Side-chain swaps in a minibinder against a Methylocaldum CdiI immunity protein domain-containing protein

Target sequence: MMSSFPHLDSFIHIYFGQDFDLIADNMEDLVADFARSSSPDDIRALRADIARFFQQADVESAFKQVYENDIDPHAWHHTADSFLRRVDFLLSNNNP

Starting binder sequence: SAASEFYARHYSARLLRKAAAEGRVAEELVQLLAERLARRFPEPGDFLLEVLEERGPDLISSPEDVERFVEEFRRRYEERRAQ

Modelled complex:
């Protein structure tokens, strides 16, 4: 998959990649940490990338193909679909 | 590009939040400093850690400190790229 989702790529790499636990140990706190450094435009851009990612025919395969070196969503007790939906929900709660 | 600036801002903010936890940057200035660096420098990256270390323990505690740090960062960044 090409870099069609640049904000999602950055988010996953920075917040869920290697050494994520130096930031926080759960999804809610990781997303909150991202939001503290974000403008409303940043949050909108990430949410837009997530929405476009869901337009793909096979979200599970696409996510694995692109992000397998950063995250295994099953280690977080999620599928790729439920992981992205949880992130989107948390972003909506952190956007004043 | 806007995507490159997004990455630079968030990576810098991650590094600066660690520095803030160590008492080297006032927490309220982390976002401002990350934004200033990302706007001017496409790949500040781990070079930011090097510049912070050379500065030592002095707290970045005011917008004037941010401006001075960004100018020092610029100087060192340009020197690094010229090599």
């Amino acid at each position: 998959m090409m870099s069609s989702f640049p904000h999602l790529d950055s988010f996953i790499h920075i917040y869920f990649g290697q050494d994520f636990d130096l930031i926080a140990d759960n999804m809610e706190d990781l997303v909150a940490d991202f939001a503290r450094s974000s403008s409303p435009d940043d949050i909108r851009a990430l949410r837009a990338d997530i929405a476009r990612f869901f337009q793909q025919a096979d979200v599970e395969s696409a996510f694995k193909q692109v992000y397998e070196n950063d995250i295994d969503p099953h280690a977080w007790h999620h599928t790729a679909d439920s992981f992205l939906r949880r992130v989107d929900f948390l972003l909506s709660n952190n956007n004043p | 590009s806007a995507a490159s600036e997004f990455y630079a801002r968030h990576y810098s903010a991650r590094l600066l939040r660690k520095a803030a936890a160590e008492g080297r940057v006032a927490e309220e200035l982390v976002q401002l400093l990350a934004e200033r660096l990302a706007r001017r420098f496409p790949e500040p990256g781990d070079f930011l850690l090097e510049v912070l270390e050379e500065r030592g323990p002095d707290l970045i505690s005011s917008p004037e400190d941010v401006e001075r740090f960004v100018e020092e960062f610029r100087r060192r960044y340009e020197e690094r790229r010229a090599q």

The target was a CdiI immunity protein domain-containing protein from Methylocaldum, or possibly one domain of it. The site comprised its helical residues Pro6, His7, Ser10, His13, Ile14, Tyr15, Asp33, Phe34, Arg36, Ser37 and Asp42, and loop residues Phe20 to Ile23 and Ser38. The 83-residue binder faced it mainly through helix 1, where swaps lay unless otherwise stated.

All structures and binding effects were computed, not measured. Each step modified the best binder so far, called the reference, and was compared with it.

The first step, p.Phe6Lys, replaced a ring lying against target His7, Ser10, Phe34 and Asp42. The predicted effect on binding: strongly unfavorable. No reliable pose emerged, perhaps because a flexible, charged chain was a poor substitute for a nonpolar ring beside target Phe34.

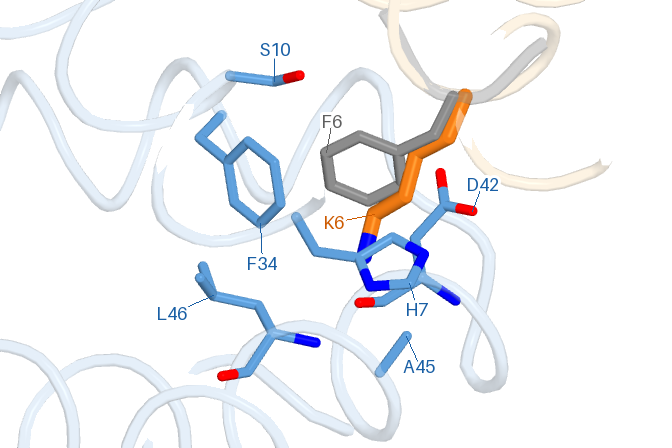
Swap p.Phe6Lys is overlaid on the earlier pose, with the old side chain gray, the new one orange and target residues, including His7, Ser10, Phe34 and Asp42, blue. Each close-up shows one of several predicted models, with close polar atoms joined by dashes; the discussion ignores those that don't recur across predictions.

In helix 2, p.Gln31Val shortened a side chain that rested on target Ser37. The variant showed improved predicted binding and became the reference. Valine only grazed target Arg36 and Ser37, while binder Arg14 gained a hydrogen bond to the backbone of target Asp21, so the benefit may have been indirect.

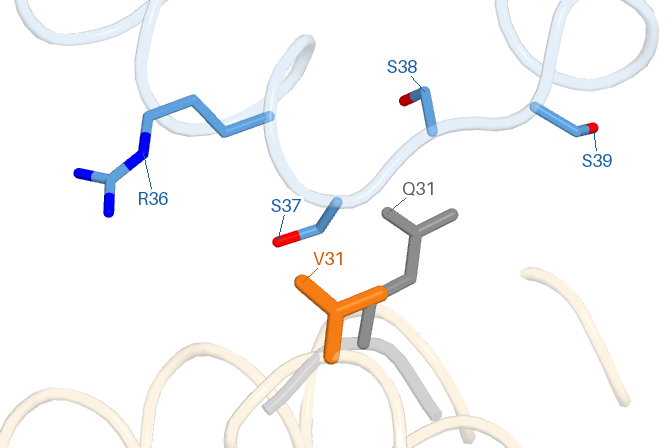
Swap p.Gln31Val is shown beside target Arg36, Ser37 and Ser38.

Next, p.Ala2Glu altered a residue with no steady target contact. When it was introduced, modelled binding improved, and the swap was kept. Glutamate lay against target His7 and hydrogen-bonded to it, probably adding an anchor at the start of the helix.

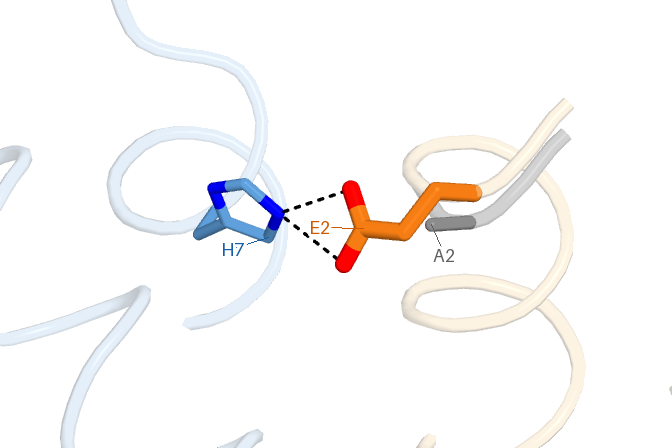
Swap p.Ala2Glu is shown beside target His7.

Swap p.Phe6Leu put an aliphatic chain in place of the ring touching target His7, Ser10, Phe34 and Asp42. It probably impaired binding severely, according to the prediction. Leucine reached only target His7 and Asp42, and binder Glu2 lost its hold on target His7, although binder Tyr7 gained a hydrogen bond to target His13. Hydrophobicity without the ring's reach seemed insufficient.

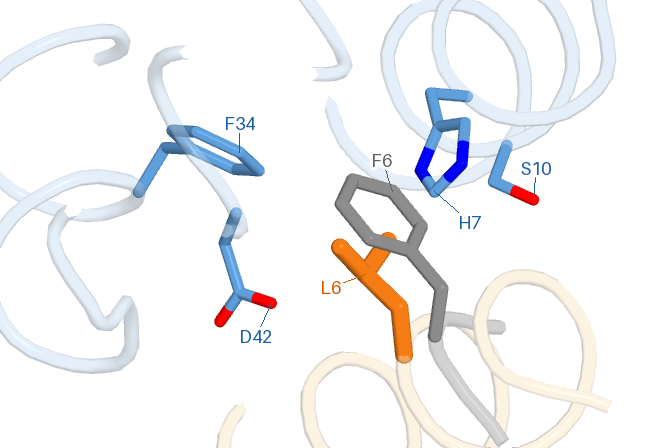
Swap p.Phe6Leu is shown among target His7, Ser10, Phe34 and Asp42.

The pair p.Ala3Gly/p.Arg9Lys changed an alanine touching target Pro6 and an arginine salt-bridged to target Asp42. For this variant, predicted binding persisted about unchanged, and the reference stood. Lysine kept the bridge and hydrogen-bonded to the backbone of target Ser37, glycine merely brushed target Pro6 and Ser10, and binder Glu2 lost its hydrogen bond. Gains and losses may have cancelled.

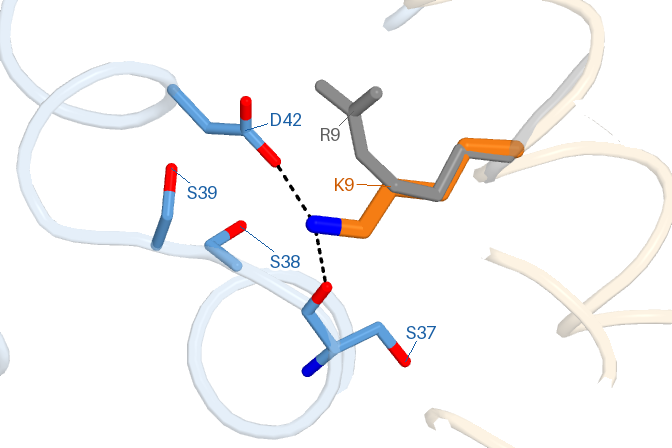
Swap p.Arg9Lys is shown near target Ser37 and Asp42.

In p.Phe6Leu/p.Arg9Asn, the ring beside target Phe34 and the arginine paired with target Asp42 were replaced together. Basically, this pushed computed binding sharply downward. The binder could not be placed reliably. Neutral asparagine cannot form a salt bridge, but the leucine alone might have explained the loss.

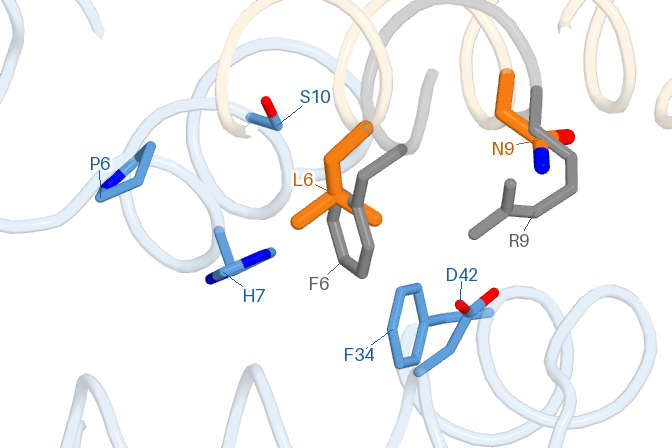
Swaps p.Phe6Leu/p.Arg9Asn are overlaid on the earlier pose near target His7, Phe34 and Asp42.

The next step was p.Tyr11His/p.Arg14Tyr. The old tyrosine touched target Ile14 and Phe20, while the arginine touched target Ile14, Tyr15, Phe20 and Ile23 and hydrogen-bonded to the Ile14 backbone. The predicted effect: favorable, and both swaps were carried forward. Both positions kept their packing partners, binder Tyr14 now bonded to the backbone of target Asp21 and Ile23 instead, and binder Lys18 reached target Ile23. A ring with a hydroxyl plausibly suited this loop's nonpolar side chains and accessible backbone, though neither swap was tested alone.

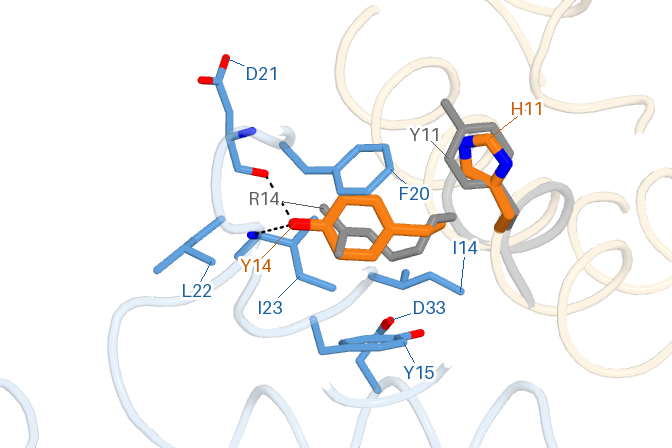
Swaps p.Tyr11His/p.Arg14Tyr are shown with target Ile14, Tyr15, Phe20, Asp21 and Ile23.

Swap p.Ala13Tyr enlarged a residue that just reached target Ser37. The variant showed greatly reduced predicted binding. Tyrosine contacted target Asp33 and Ser37 and hydrogen-bonded to Asp33 and Arg36. However, binder Arg17 gave up its contact with target Arg36 and its bond to Ser37, gaining contact with Ile23, and binder Tyr7 left target His13. The added bulk apparently disturbed its neighbors.

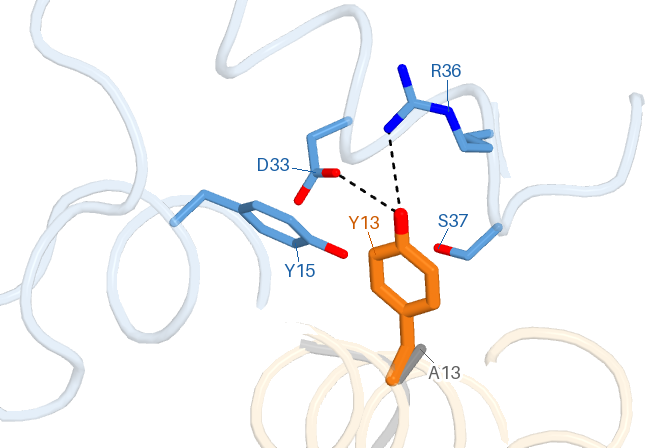
Swap p.Ala13Tyr is shown facing target Asp33, Arg36 and Ser37.

Swap p.Ala13His placed a smaller ring at the same spot near target Ser37. When it was introduced, modelled binding was greatly weakened. Histidine met target Asp33 and Ser37, and binder His10 gained a hydrogen bond to that serine, but binder Arg17 lost the same interactions as before and binder His11 left target Phe20. Crowding again seemed likely.

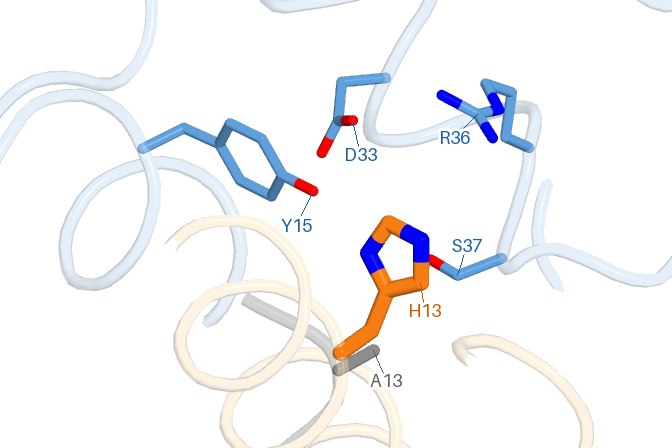
Swap p.Ala13His is shown facing target Asp33, Arg36 and Ser37.

Swap p.Arg17Glu reversed the charge of a residue that salt-bridged to target Asp33, hydrogen-bonded to target Ser37 and lay against the like-charged target Arg36. It was predicted to impair binding severely. No dependable pose was found, suggesting that facing Asp33 with another acid cost more than any attraction to Arg36 returned.

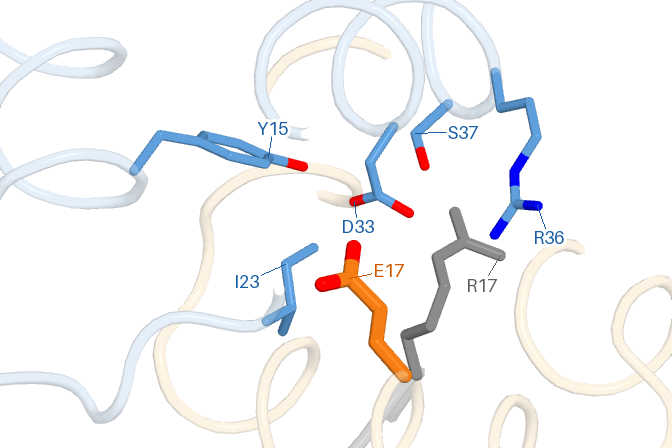
Swap p.Arg17Glu is overlaid on the earlier pose near target Asp33, Arg36 and Ser37.

Swap p.Phe6Leu then recurred in the newer reference, removing the ring from target His7, Ser10, Phe34 and Asp42. For this variant, predicted binding deteriorated sharply. This time the pose was uncertain, and the changes at binder positions 11 and 14 had apparently not made the ring dispensable.

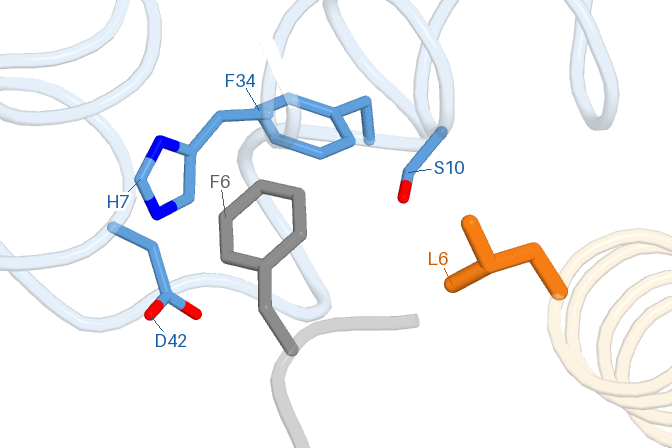
Swap p.Phe6Leu is overlaid on the earlier pose among target His7, Ser10, Phe34 and Asp42.

Swap p.His10Ile replaced a histidine that sat against target Phe34, Ser37 and Ser38 and hydrogen-bonded to Asp42. It drove computed binding far downward. No trustworthy pose remained, possibly because branched, nonpolar isoleucine offered neither the flat shape nor the hydrogen bond.

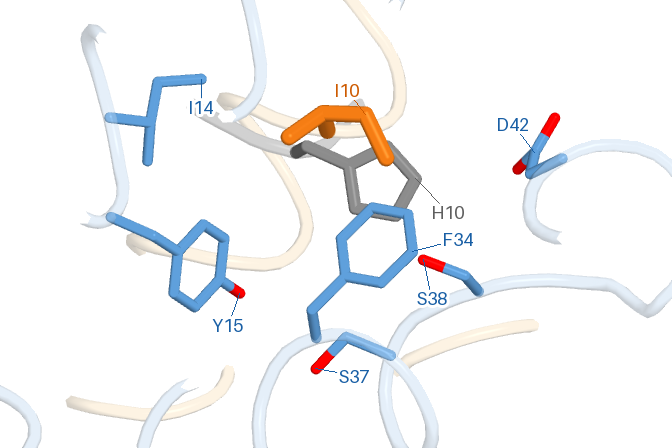
Swap p.His10Ile is shown with target Phe34, Ser37, Ser38 and Asp42.

The pair p.Ala3Arg/p.Tyr14Gly changed the alanine on target Pro6 and the tyrosine spanning target Ile14, Tyr15 and the Phe20 loop. The predicted effect: strongly unfavorable. The complex could not be modelled with confidence. Loss of the ring was a plausible cause, but glycine's poor helix propensity or arginine's bulk could have contributed.

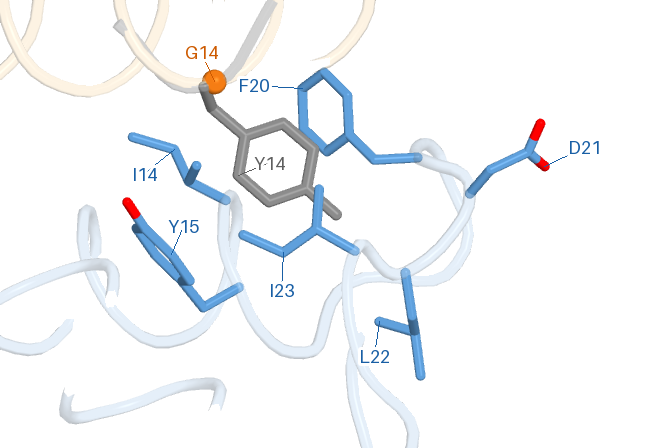
Swap p.Tyr14Gly is overlaid on the earlier pose near target Ile14, Tyr15, Phe20 and Ile23.

Swap p.Tyr14Lys changed only that tyrosine, with its packing and its bonds to the backbone of target Asp21 and Ile23. The variant showed much weaker predicted binding. Its placement was uncertain. Since arginine had been tolerated here, the lack of a flat, hydrogen-bonding group seemed a likelier cause than positive charge.

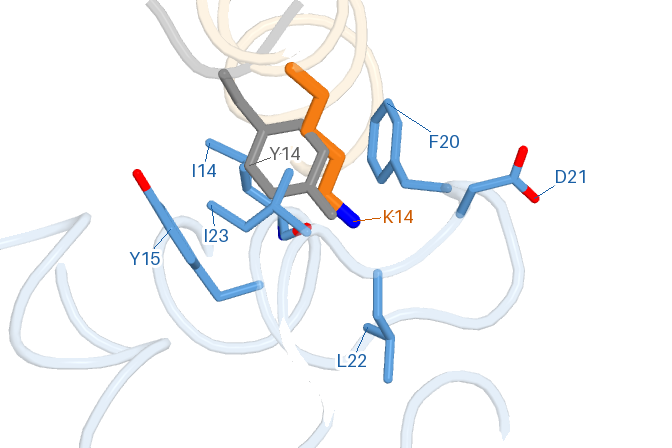
Swap p.Tyr14Lys is overlaid on the earlier pose near target Phe20, Asp21 and Ile23.

Swap p.Glu2Gly removed the side chain bonded to target His7. When it was introduced, modelled binding weakened. Glycine made no lasting target contact, like the original alanine, which supported a useful role for the glutamate's bond.

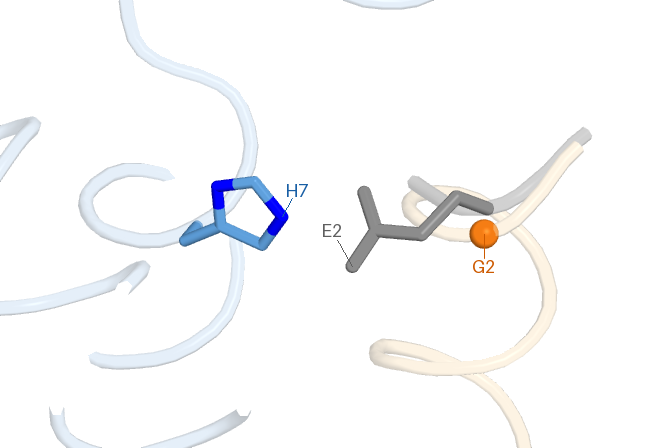
Swap p.Glu2Gly is shown beside target His7.

Swap p.Phe6Tyr added a hydroxyl to the ring among target His7, Ser10, Phe34 and Asp42. By the prediction, it probably impaired binding. Tyrosine hydrogen-bonded to the backbone of target Asp42 but lost contact with target Phe34. The setback was milder than with leucine or lysine, suggesting that the ring helped while the hydroxyl compromised its fit.

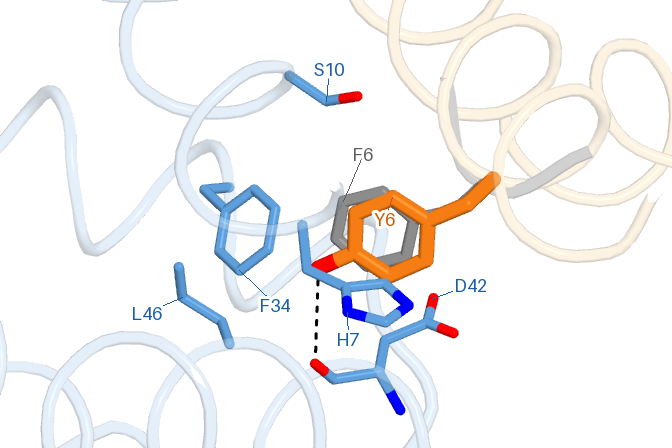
Swap p.Phe6Tyr is shown among target His7, Ser10, Phe34 and Asp42.

Swap p.Arg17Leu put a nonpolar chain where arginine met target Asp33, Arg36 and Ser37. For this variant, expected binding deteriorated greatly. No credible pose resulted, presumably because leucine could supply neither the salt bridge nor a side-chain hydrogen bond.

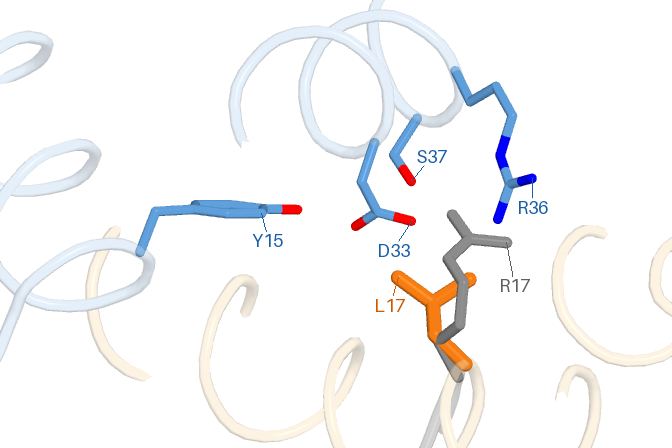
Swap p.Arg17Leu is overlaid on the earlier pose near target Asp33, Arg36 and Ser37.

The pair p.His11Arg/p.Arg17Tyr replaced the histidine on target Ile14 and Phe20 and the arginine bridged to target Asp33. Overall, it pushed predicted binding downward. The new arginine retained only target Ile14. Tyrosine touched target Ile23, Asp33 and Arg36, hydrogen-bonding to Arg36 and the Asp33 backbone, and binder His10 gained a bond to target Ser37. These additions seemingly did not offset the lost salt bridge and Phe20 contact, though the swaps' effects could not be separated.

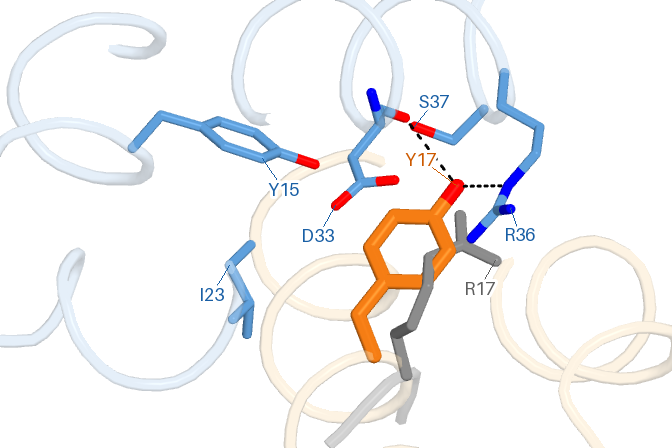
Swap p.Arg17Tyr is shown with target Ile23, Asp33 and Arg36.

The pair p.Ala3Tyr/p.Arg17Trp introduced large rings where alanine touched target Pro6 and arginine engaged target Asp33, Arg36 and Ser37. The predicted effect: strongly unfavorable. With no reliable pose, crowding and loss of the salt bridge both remained possible explanations.

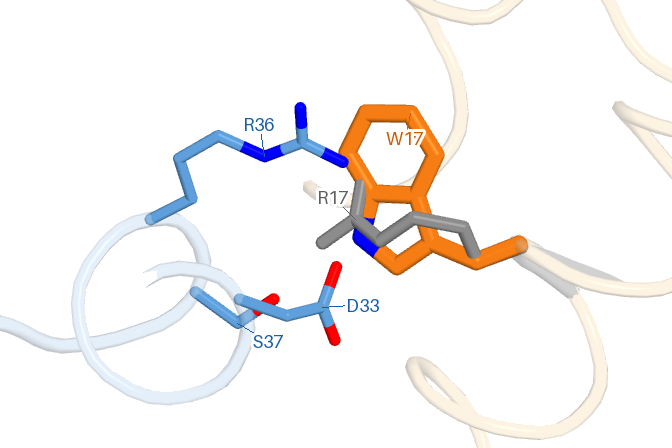
Swap p.Arg17Trp is overlaid on the earlier pose near target Asp33, Arg36 and Ser37.

The best design carried p.Ala2Glu/p.Tyr11His/p.Arg14Tyr/p.Gln31Val. It was predicted to bind far better than the starting binder, with a confidently modelled interface.

Final binder sequence: SEASEFYARHHSAYLLRKAAAEGRVAEELVVLLAERLARRFPEPGDFLLEVLEERGPDLISSPEDVERFVEEFRRRYEERRAQ

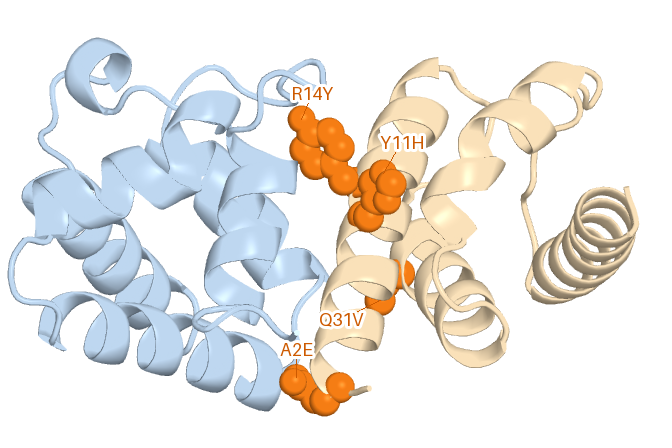
The final complex is shown with the target pale blue, the binder pale orange and side chains differing from the start as orange spheres.

The predictions favored an interface carried by binder positions 6, 10, 14 and 17 along helix 1. Position 6 did best with phenylalanine reaching target Phe34, and position 10 with histidine bonded to target Asp42. Tyrosine at 14, introduced with histidine at 11, covered target Ile14 and the Phe20 loop, while arginine at 17 paired with target Asp33. At the edges, the models favored glutamate at 2 for target His7 and valine at 31, and appeared to accept a small residue at 3 and either arginine or lysine at 9. They disfavored leucine, lysine or tyrosine at 6, isoleucine at 10, rings at 13, lysine at 14, glycine at 2 and every tested variant lacking binder Arg17.